Side-chain substitutions in a minibinder against an HTH arsR-type domain-containing protein

The target was an HTH arsR-type domain-containing protein, modelled with this sequence: MLEDMQARASEAAGILKTMSHPERLMVLCQLVHGEMGAGQLQECSALSQSAFSQHLTVLRKHQLVKSRKESQQVFYSLADPRIEEILKALYNVFCDQ

The starting design was a minibinder of 92 residues: SPSEEEIEEAEDEVERLAEEAKRAAKAGDDEAYFRTARELVESEAFKKVMEGKLAYRALKHALSGEEPDKKFVLANLNAVLNAVEVNRRKRQ

Here is the predicted structure of the unmutated complex.
């Protein structure tokens, strides 16, 4: 019982910590309805290509997104179905009056 | 319920307006950008295609203020375009 509660809290905290950066949250918001190419995702960022790529790497390492390669392009999609549910909760709090 | 043809027509209109808004944003024409994005969210096509999806409420909210966040609006336009693309692939 206690171990299970601690494991769930640790997992949730890890997800929230990874999501908390504005650049990463913006990426996740763009992916809610389907995959998107890395170049298209970067359109909303003022970061250099290398700095932006590091954020995508963080998201992938923590299994919030997954990638696939097609030809010379990389496409990202949500890997954890809980991310959409978390984003929905955020929208209900901040965007729904 | 709308027919498959009516949905496809609405998706084409949503895509046209979203891409037009993005072109205006890339051209630095913020007035045209926000005007076109508002036209999109007020359209029956947008409601028909996007109602019930997260990007529907998010894009409408992003455009509701006096000074919309240009990058946040763009992120939601991309989410809308992705939703259209996913729907088309499911019909193929």
């Amino acid at each position: 019982m206690l171990e299970d509660m601690q494991a769930r809290a640790s997992e949730a905290a890890g997800i929230l910590k990874t999501m908390s950066h504005p650049e990463r949250l913006m990426v996740l918001c763009q992916l809610v309805h389907g995959e998107m190419g890395a170049g298209q995702l970067q359109e909303c960022s003022a970061l250099s290509q290398s700095a932006f790529s590091q954020h995508l790497t963080v998201l992938r390492k923590h299994q919030l997104v997954k990638s696939r390669k097609e030809s010379q392009q990389v496409f990202y999609s949500l890997a954890d179905p809980r991310i959409e549910e978390i984003l929905k909760a955020l929208y209900n709090v901040f965007c729904d009056q | 319920s709308p027919s498959e043809e009516e949905i496809e027509e609405a998706e084409d209109e949503v895509e046209r307006l979203a891409e037009e808004a993005k072109r205006a944003a890339k051209a630095g024409d913020d007035e045209a950008y926000f005007r076109t994005a508002r036209e999109l969210v007020e359209s029956e096509a947008f409601k028909k295609v996007m109602e019930g999806k997260l990007a529907y409420r998010a894009l409408k909210h992003a455009l509701s203020g006096e000074e919309p966040d240009k990058k946040f609006v763009l992120a939601n336009l991309n989410a809308v375009l992705n939703a259209v693309e996913v729907n088309r692939r499911k019909r193929q």

All structures and binding effects described here were computed, not measured.

The binder met the target mainly through its helices 4 and 5. On helix 4, L54 lay against target V32, K88 and Y91, A55 made a backbone hydrogen bond to target H33, and R57 reached target N92 and D96. Farther along, A58 and H61 rested on target Y91 and C95, respectively. Helix 5 ran from K71 and F72, beside target C44 and M26, past target Q30 to N82 and A83, which met the target loop spanning H33 to M36. From helix 1, K22 and K26 formed salt bridges with target E43. Each trial was made from, and compared with, the best design so far, called the template.

1. Consider M50L, which was predicted to worsen binding. In binder helix 3, M50 only grazed target H33, and the shorter, branched leucine kept no lasting contact with the target. The salt bridge from binder R57 to target D96 also disappeared, suggesting that a residue at the margin can influence how the neighbouring helix sits. The starting design remained the template.

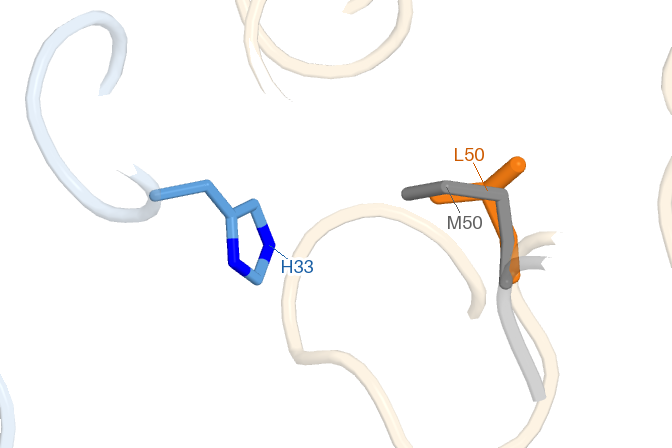
M50L beside target H33, with the old side chain in gray, the new one in orange and the target in blue. The close-ups each come from a single predicted structure, whose polar contacts are dashed; the discussion ignores those that don't recur across predictions.

2. When the binder underwent L54P and H61K, its complex with the target was expected to form less readily. These helix 4 positions had covered target V32, K88, Y91 and C95, and the variant could not be placed reliably on the target. Proline lacks leucine's reach and constrains the backbone, while lysine would bring a charge beside target C95. Either could have been responsible, and neither was kept.

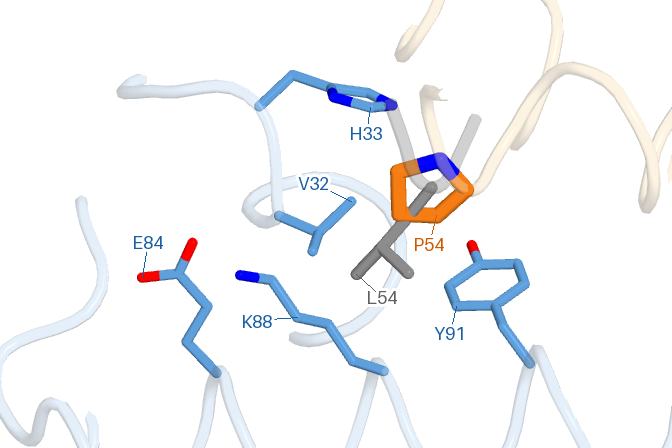
L54P with target V32, H33, E84, K88 and Y91.

3. Carrying N82G, the binder was predicted to attach far more firmly. On helix 5, N82 had hydrogen-bonded to the backbone of target G34 and E35 and pressed against target G34 and M36, whereas glycine merely brushed that loop. Meanwhile, binder L54 gained a backbone hydrogen bond to target H33 and gave up contact with target V32. Removing the side chain probably let the loop settle more comfortably against the binder, a fit worth more than the asparagine's hydrogen bonds. This variant became the template.

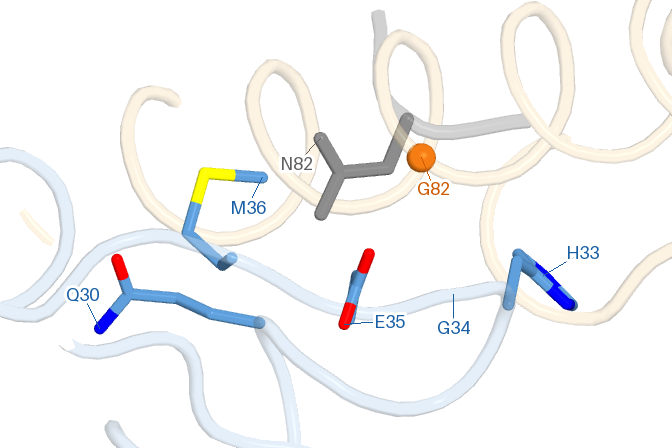
N82G with target Q30, H33, G34, E35 and M36.

4. L54F was likely a setback for modelled binding. The helix 4 leucine had nestled against target L87, K88 and Y91. Phenylalanine retained those partners and the backbone hydrogen bond to target H33, and it also reached target V32, while binder K71 came to rest on target C44. The contacts thus did not explain the decline, although a rigid ring may fit this surface less easily than leucine. The template kept L54.

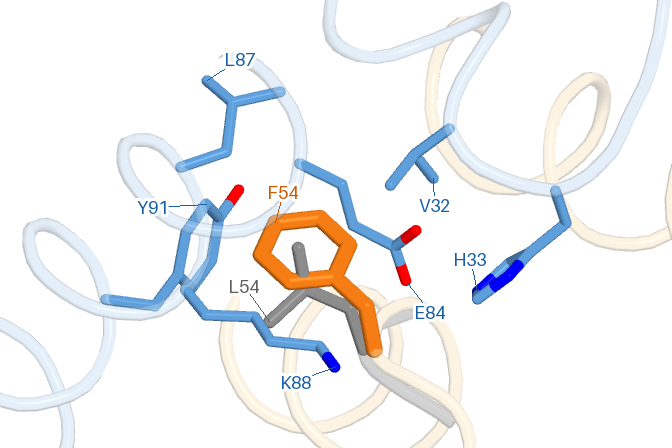
L54F among target V32, H33, L87, K88 and Y91.

5. For K71E with Q92R, the computed call was worse binding. On helix 5, K71 had skimmed target M26, C44 and A46, and glutamate stayed only loosely near the first two. Binder position 92, at the chain's end, had no stable target partner in either form. A negative charge at position 71 may be unwelcome near acidic target residues such as E23 and E43, but the substitutions were not tested apart. Both were dropped.

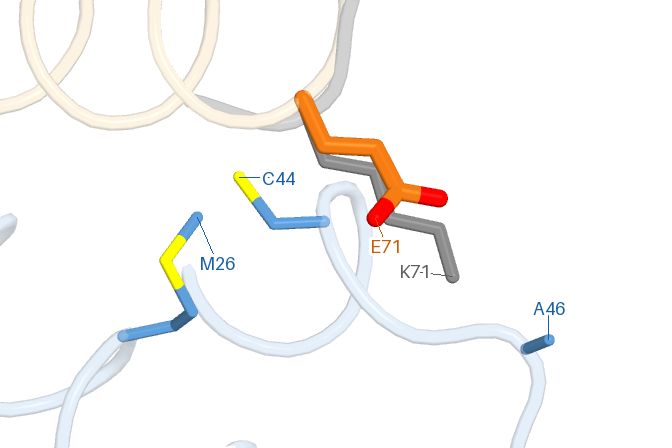
K71E near target M26, C44 and A46.

6. Consider next A55H, which greatly worsened predicted binding. On helix 4, alanine had contributed a backbone hydrogen bond to target H33. Histidine hydrogen-bonded to target H33 and the backbone of target C29, and leaned on target C29 and V32. Further contacts appeared elsewhere, but binder L54 lost its backbone bond to target H33, and binder N78 and A79 lost their packing against target Q30. The larger side chain seemed to wedge the centre of the interface apart, and A55 stayed.

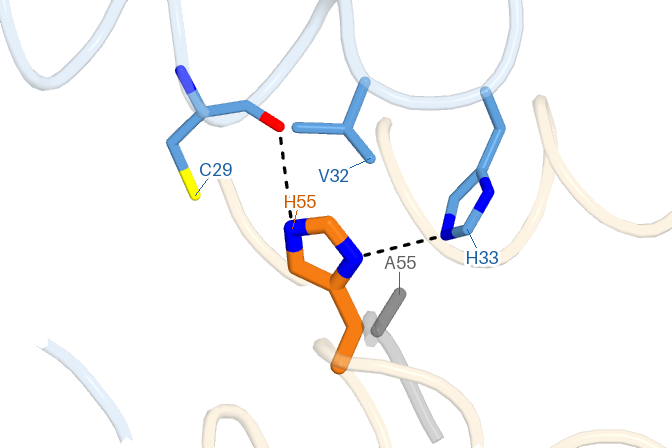
A55H with target C29, V32 and H33.

7. When the binder underwent E19R and A58G, the complex was expected to form about as readily as before. Position 19, in binder helix 1, made no persistent target contact with either charge. On helix 4, removing the methyl group of A58 left only a faint contact with target Y91, while binder H61 gained a hydrogen bond to the backbone of target F94. The gain and loss may have offset each other. The template was unchanged.

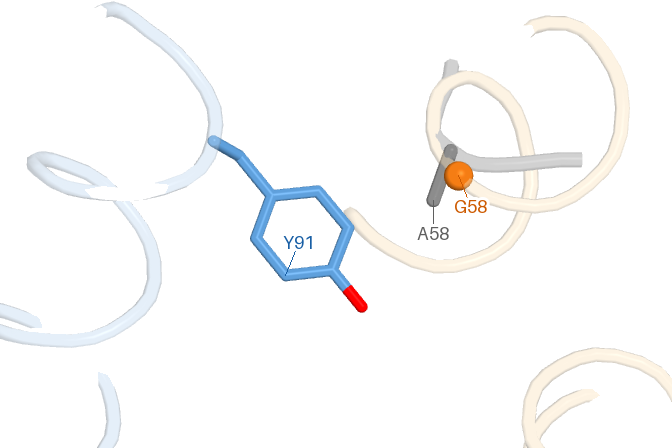
A58G beside target Y91.

8. Carrying K71R, the binder attached more firmly in the prediction. Where lysine had hardly engaged the target, arginine on helix 5 formed a salt bridge with target E23, lay against target M26 and C44, and hydrogen-bonded to the backbone of that cysteine. Both side chains are positive, so the benefit probably came from arginine's longer reach and its broad guanidinium group, which can serve several acceptors at once. K71R joined N82G in the template.

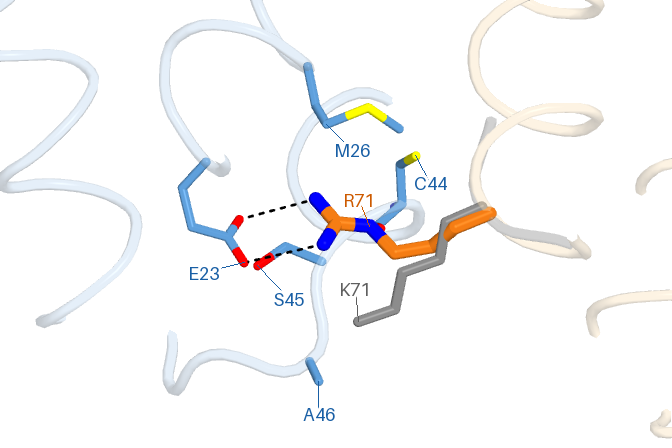
K71R with target E23, M26, C44, S45 and A46.

9. G82D was likely a major setback for computed binding. Glycine had left helix 5 in light contact with the target loop from H33 to M36, and with aspartate no dependable bound arrangement emerged. Aspartate restored roughly the bulk of the original asparagine and added a negative charge near target E35, so crowding and repulsion were both plausible causes. G82 was retained.

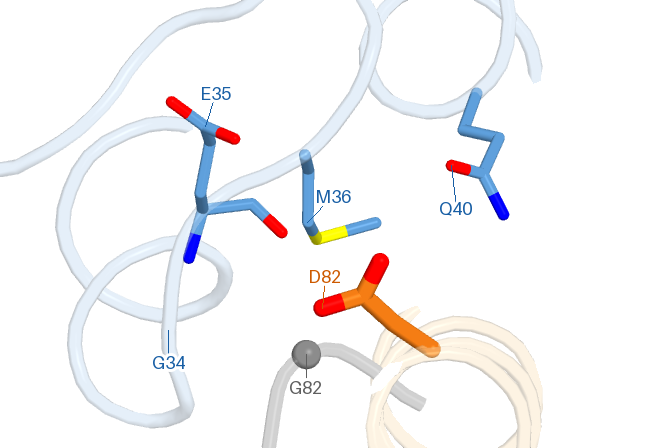
G82D near target G34, E35, M36 and Q40.

10. For H61L, the predicted call was weaker binding. Histidine and leucine both rested on target C95 from helix 4, so the contacts offered no clear explanation. The site may prefer a flat, polar ring to a branched hydrocarbon, and greater hydrophobicity evidently did not suffice. The template kept H61.

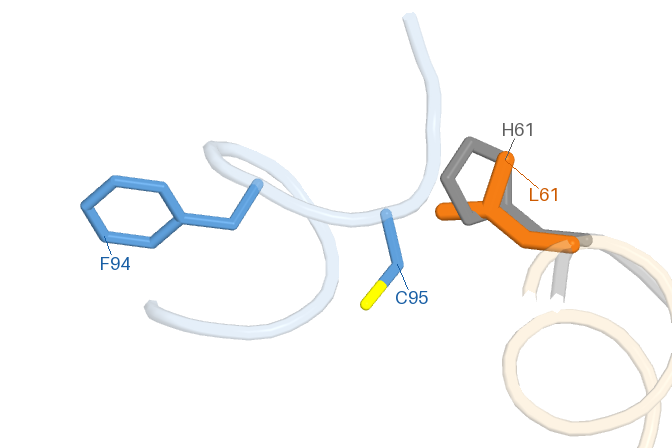
H61L beside target F94 and C95.

11. Consider A58G together with N87S, a pair that improved predicted binding. Glycine on helix 4 again loosened the contact with target Y91, but this time binder N76 gained a hydrogen bond to that tyrosine. Position 87, on binder helix 5, had no consistent target contact before or after. Losing the methyl group may have given the tyrosine room to meet N76. However, A58G had made no clear difference alongside E19R on an earlier template, so neither substitution could take sole credit. Both entered the template.

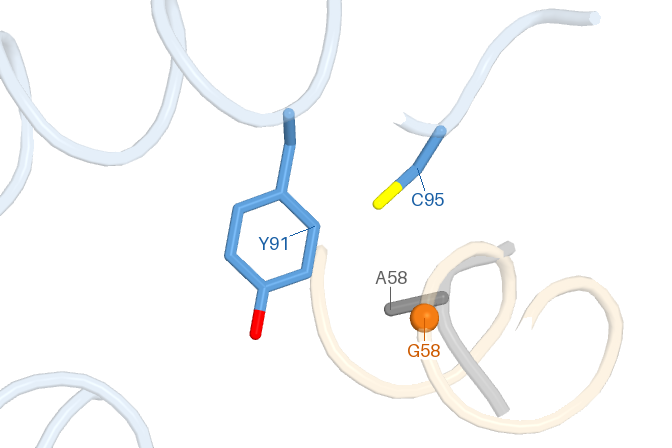
A58G with target Y91 and C95.

12. When the binder underwent A75F, the complex was expected to form far less readily. A75 sat on helix 5 directly against target Q30, in the middle of the interface. With phenylalanine, the binder found no convincing placement, probably because a space suited to a methyl group could not hold an aromatic ring. The substitution was discarded.

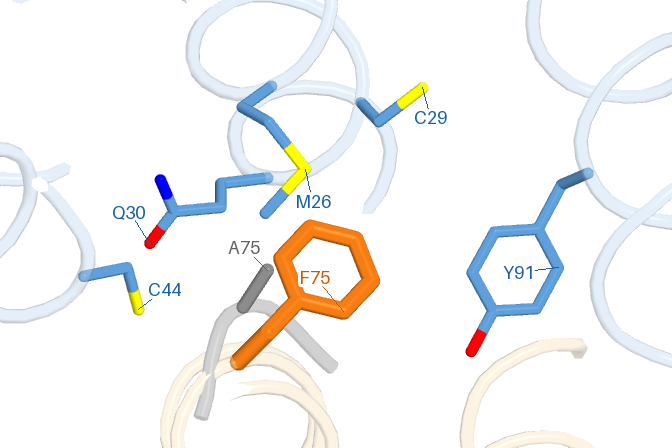
A75F among target M26, C29, Q30, C44 and Y91.

13. Carrying A75Y, the binder was predicted to attach much less firmly. Alanine's close fit against target Q30 again gave way to an uncertain complex. Tyrosine's hydroxyl could in principle hydrogen-bond to a glutamine, but the similar result with both rings pointed to size as the obstacle. A75 remained in the template.

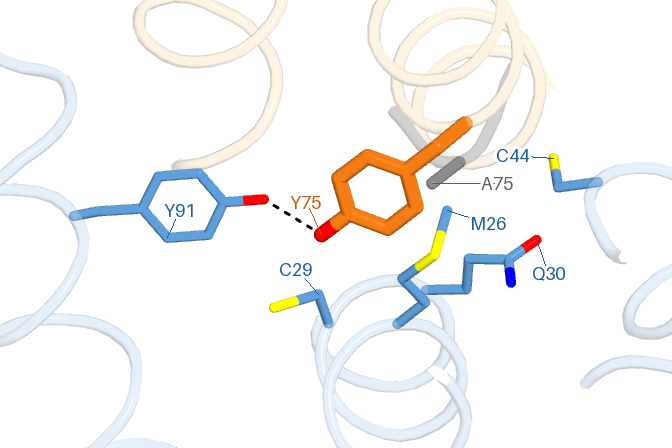
A75Y among target M26, C29, Q30, C44 and Y91.

14. H61I was likely a large setback for modelled affinity. In this template, H61 both touched target C95 and hydrogen-bonded to the backbone of target F94. Isoleucine, whose side chain cannot make hydrogen bonds, preserved only the packing. Binder F72 also lost contact with target C95, and binder N76 lost its bond to target Y91. Branching close to the backbone may have disturbed helix 4 and its neighbours, compounding the loss of polarity shared with H61L. Histidine was kept.

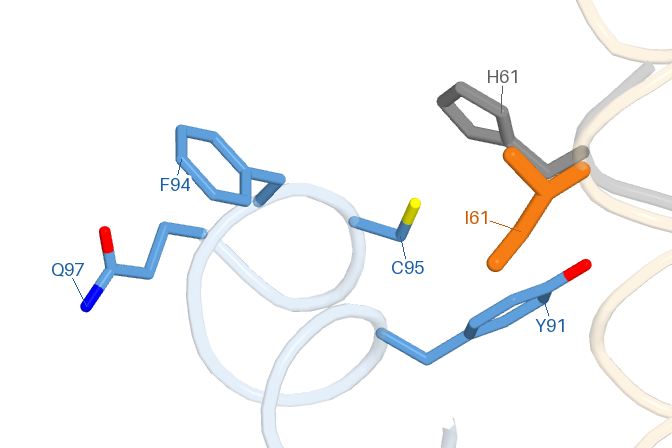
H61I with target Y91, F94, C95 and Q97.

15. For F72E, the computed call was poorer binding. From helix 5, the phenylalanine ring had spanned target M26 and C95, whose sulfur-containing side chains are good partners for an aromatic group. Glutamate only grazed target M26, and the hydrogen bond from binder N76 to target Y91 vanished. A carboxylate was presumably a poor match for this largely nonpolar patch, and the template retained F72.

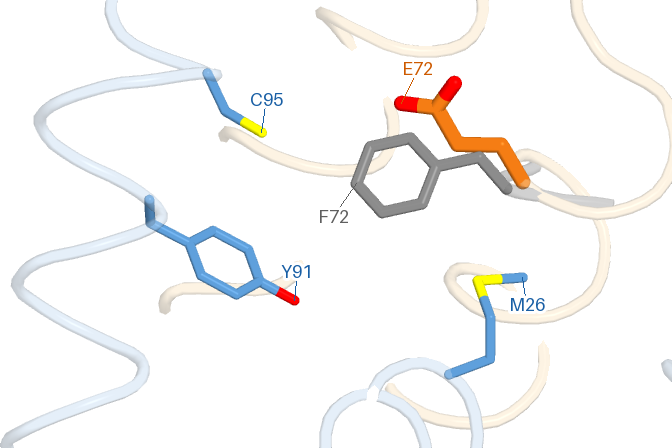
F72E near target M26, Y91 and C95.

16. Consider L54M with A55L, which sharply worsened predicted binding. On helix 4, methionine kept leucine's packing partners and added target V32, while the new L55 lay against target V32 and H33. Yet both positions lost their backbone hydrogen bonds to target H33. Binder R57 lost its bond to target N92 and binder F72 parted from target C95, although binder K22 gained a salt bridge with target E43. Crowding at position 55 would agree with the A55H result, but methionine may also have contributed. Neither was carried forward.

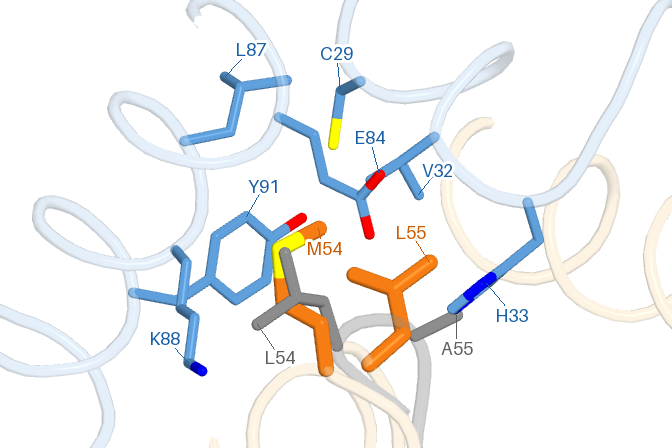
L54M and A55L with target C29, V32, H33, L87, K88 and Y91.

The best design came from trial 11, combined A58G, K71R, N82G and N87S, and was predicted to bind far better than the start, with a confidently modelled interface: SPSEEEIEEAEDEVERLAEEAKRAAKAGDDEAYFRTARELVESEAFKKVMEGKLAYRGLKHALSGEEPDKRFVLANLNAVLGAVEVSRRKRQ

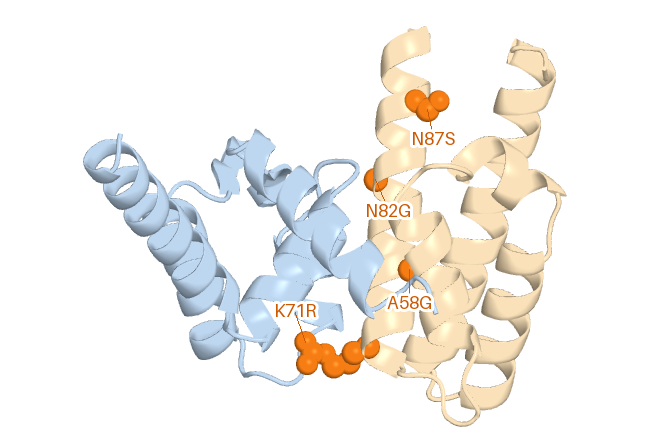
The whole final complex, with the target in pale blue, the binder in pale orange and side chains that differ from the start as orange spheres.

For this target, the predictions favored a close fit of binder helices 4 and 5, with small side chains where the surfaces met most tightly. That meant alanine at 55 beside target H33, alanine at 75 against target Q30, and glycine at 82 facing the target loop from H33 to M36. The favored arrangement preserved backbone hydrogen bonds from binder L54 and A55 to target H33, with binder N78 and A79 engaging target Q30. Glycine at 58 was favored only as tested with S87, in a design where binder N76 bonded to target Y91.

Around that centre, the predictions preferred leucine at 54 against target L87, K88 and Y91, an aromatic ring at 72 across target M26 and C95, histidine at 61 for target F94 and C95, and arginine at 71 for target E23 and C44. Binder K26 and R57 supplied polar links to target E43 and N92, though neither was varied. The predictions argued against bulk at binder positions 55, 75 and 82, acidic residues at 72, 82 and possibly 71, leucine or isoleucine at 61, and phenylalanine or possibly proline at 54. Added contacts tended to be a poor trade when they displaced the backbone hydrogen bonds to target H33.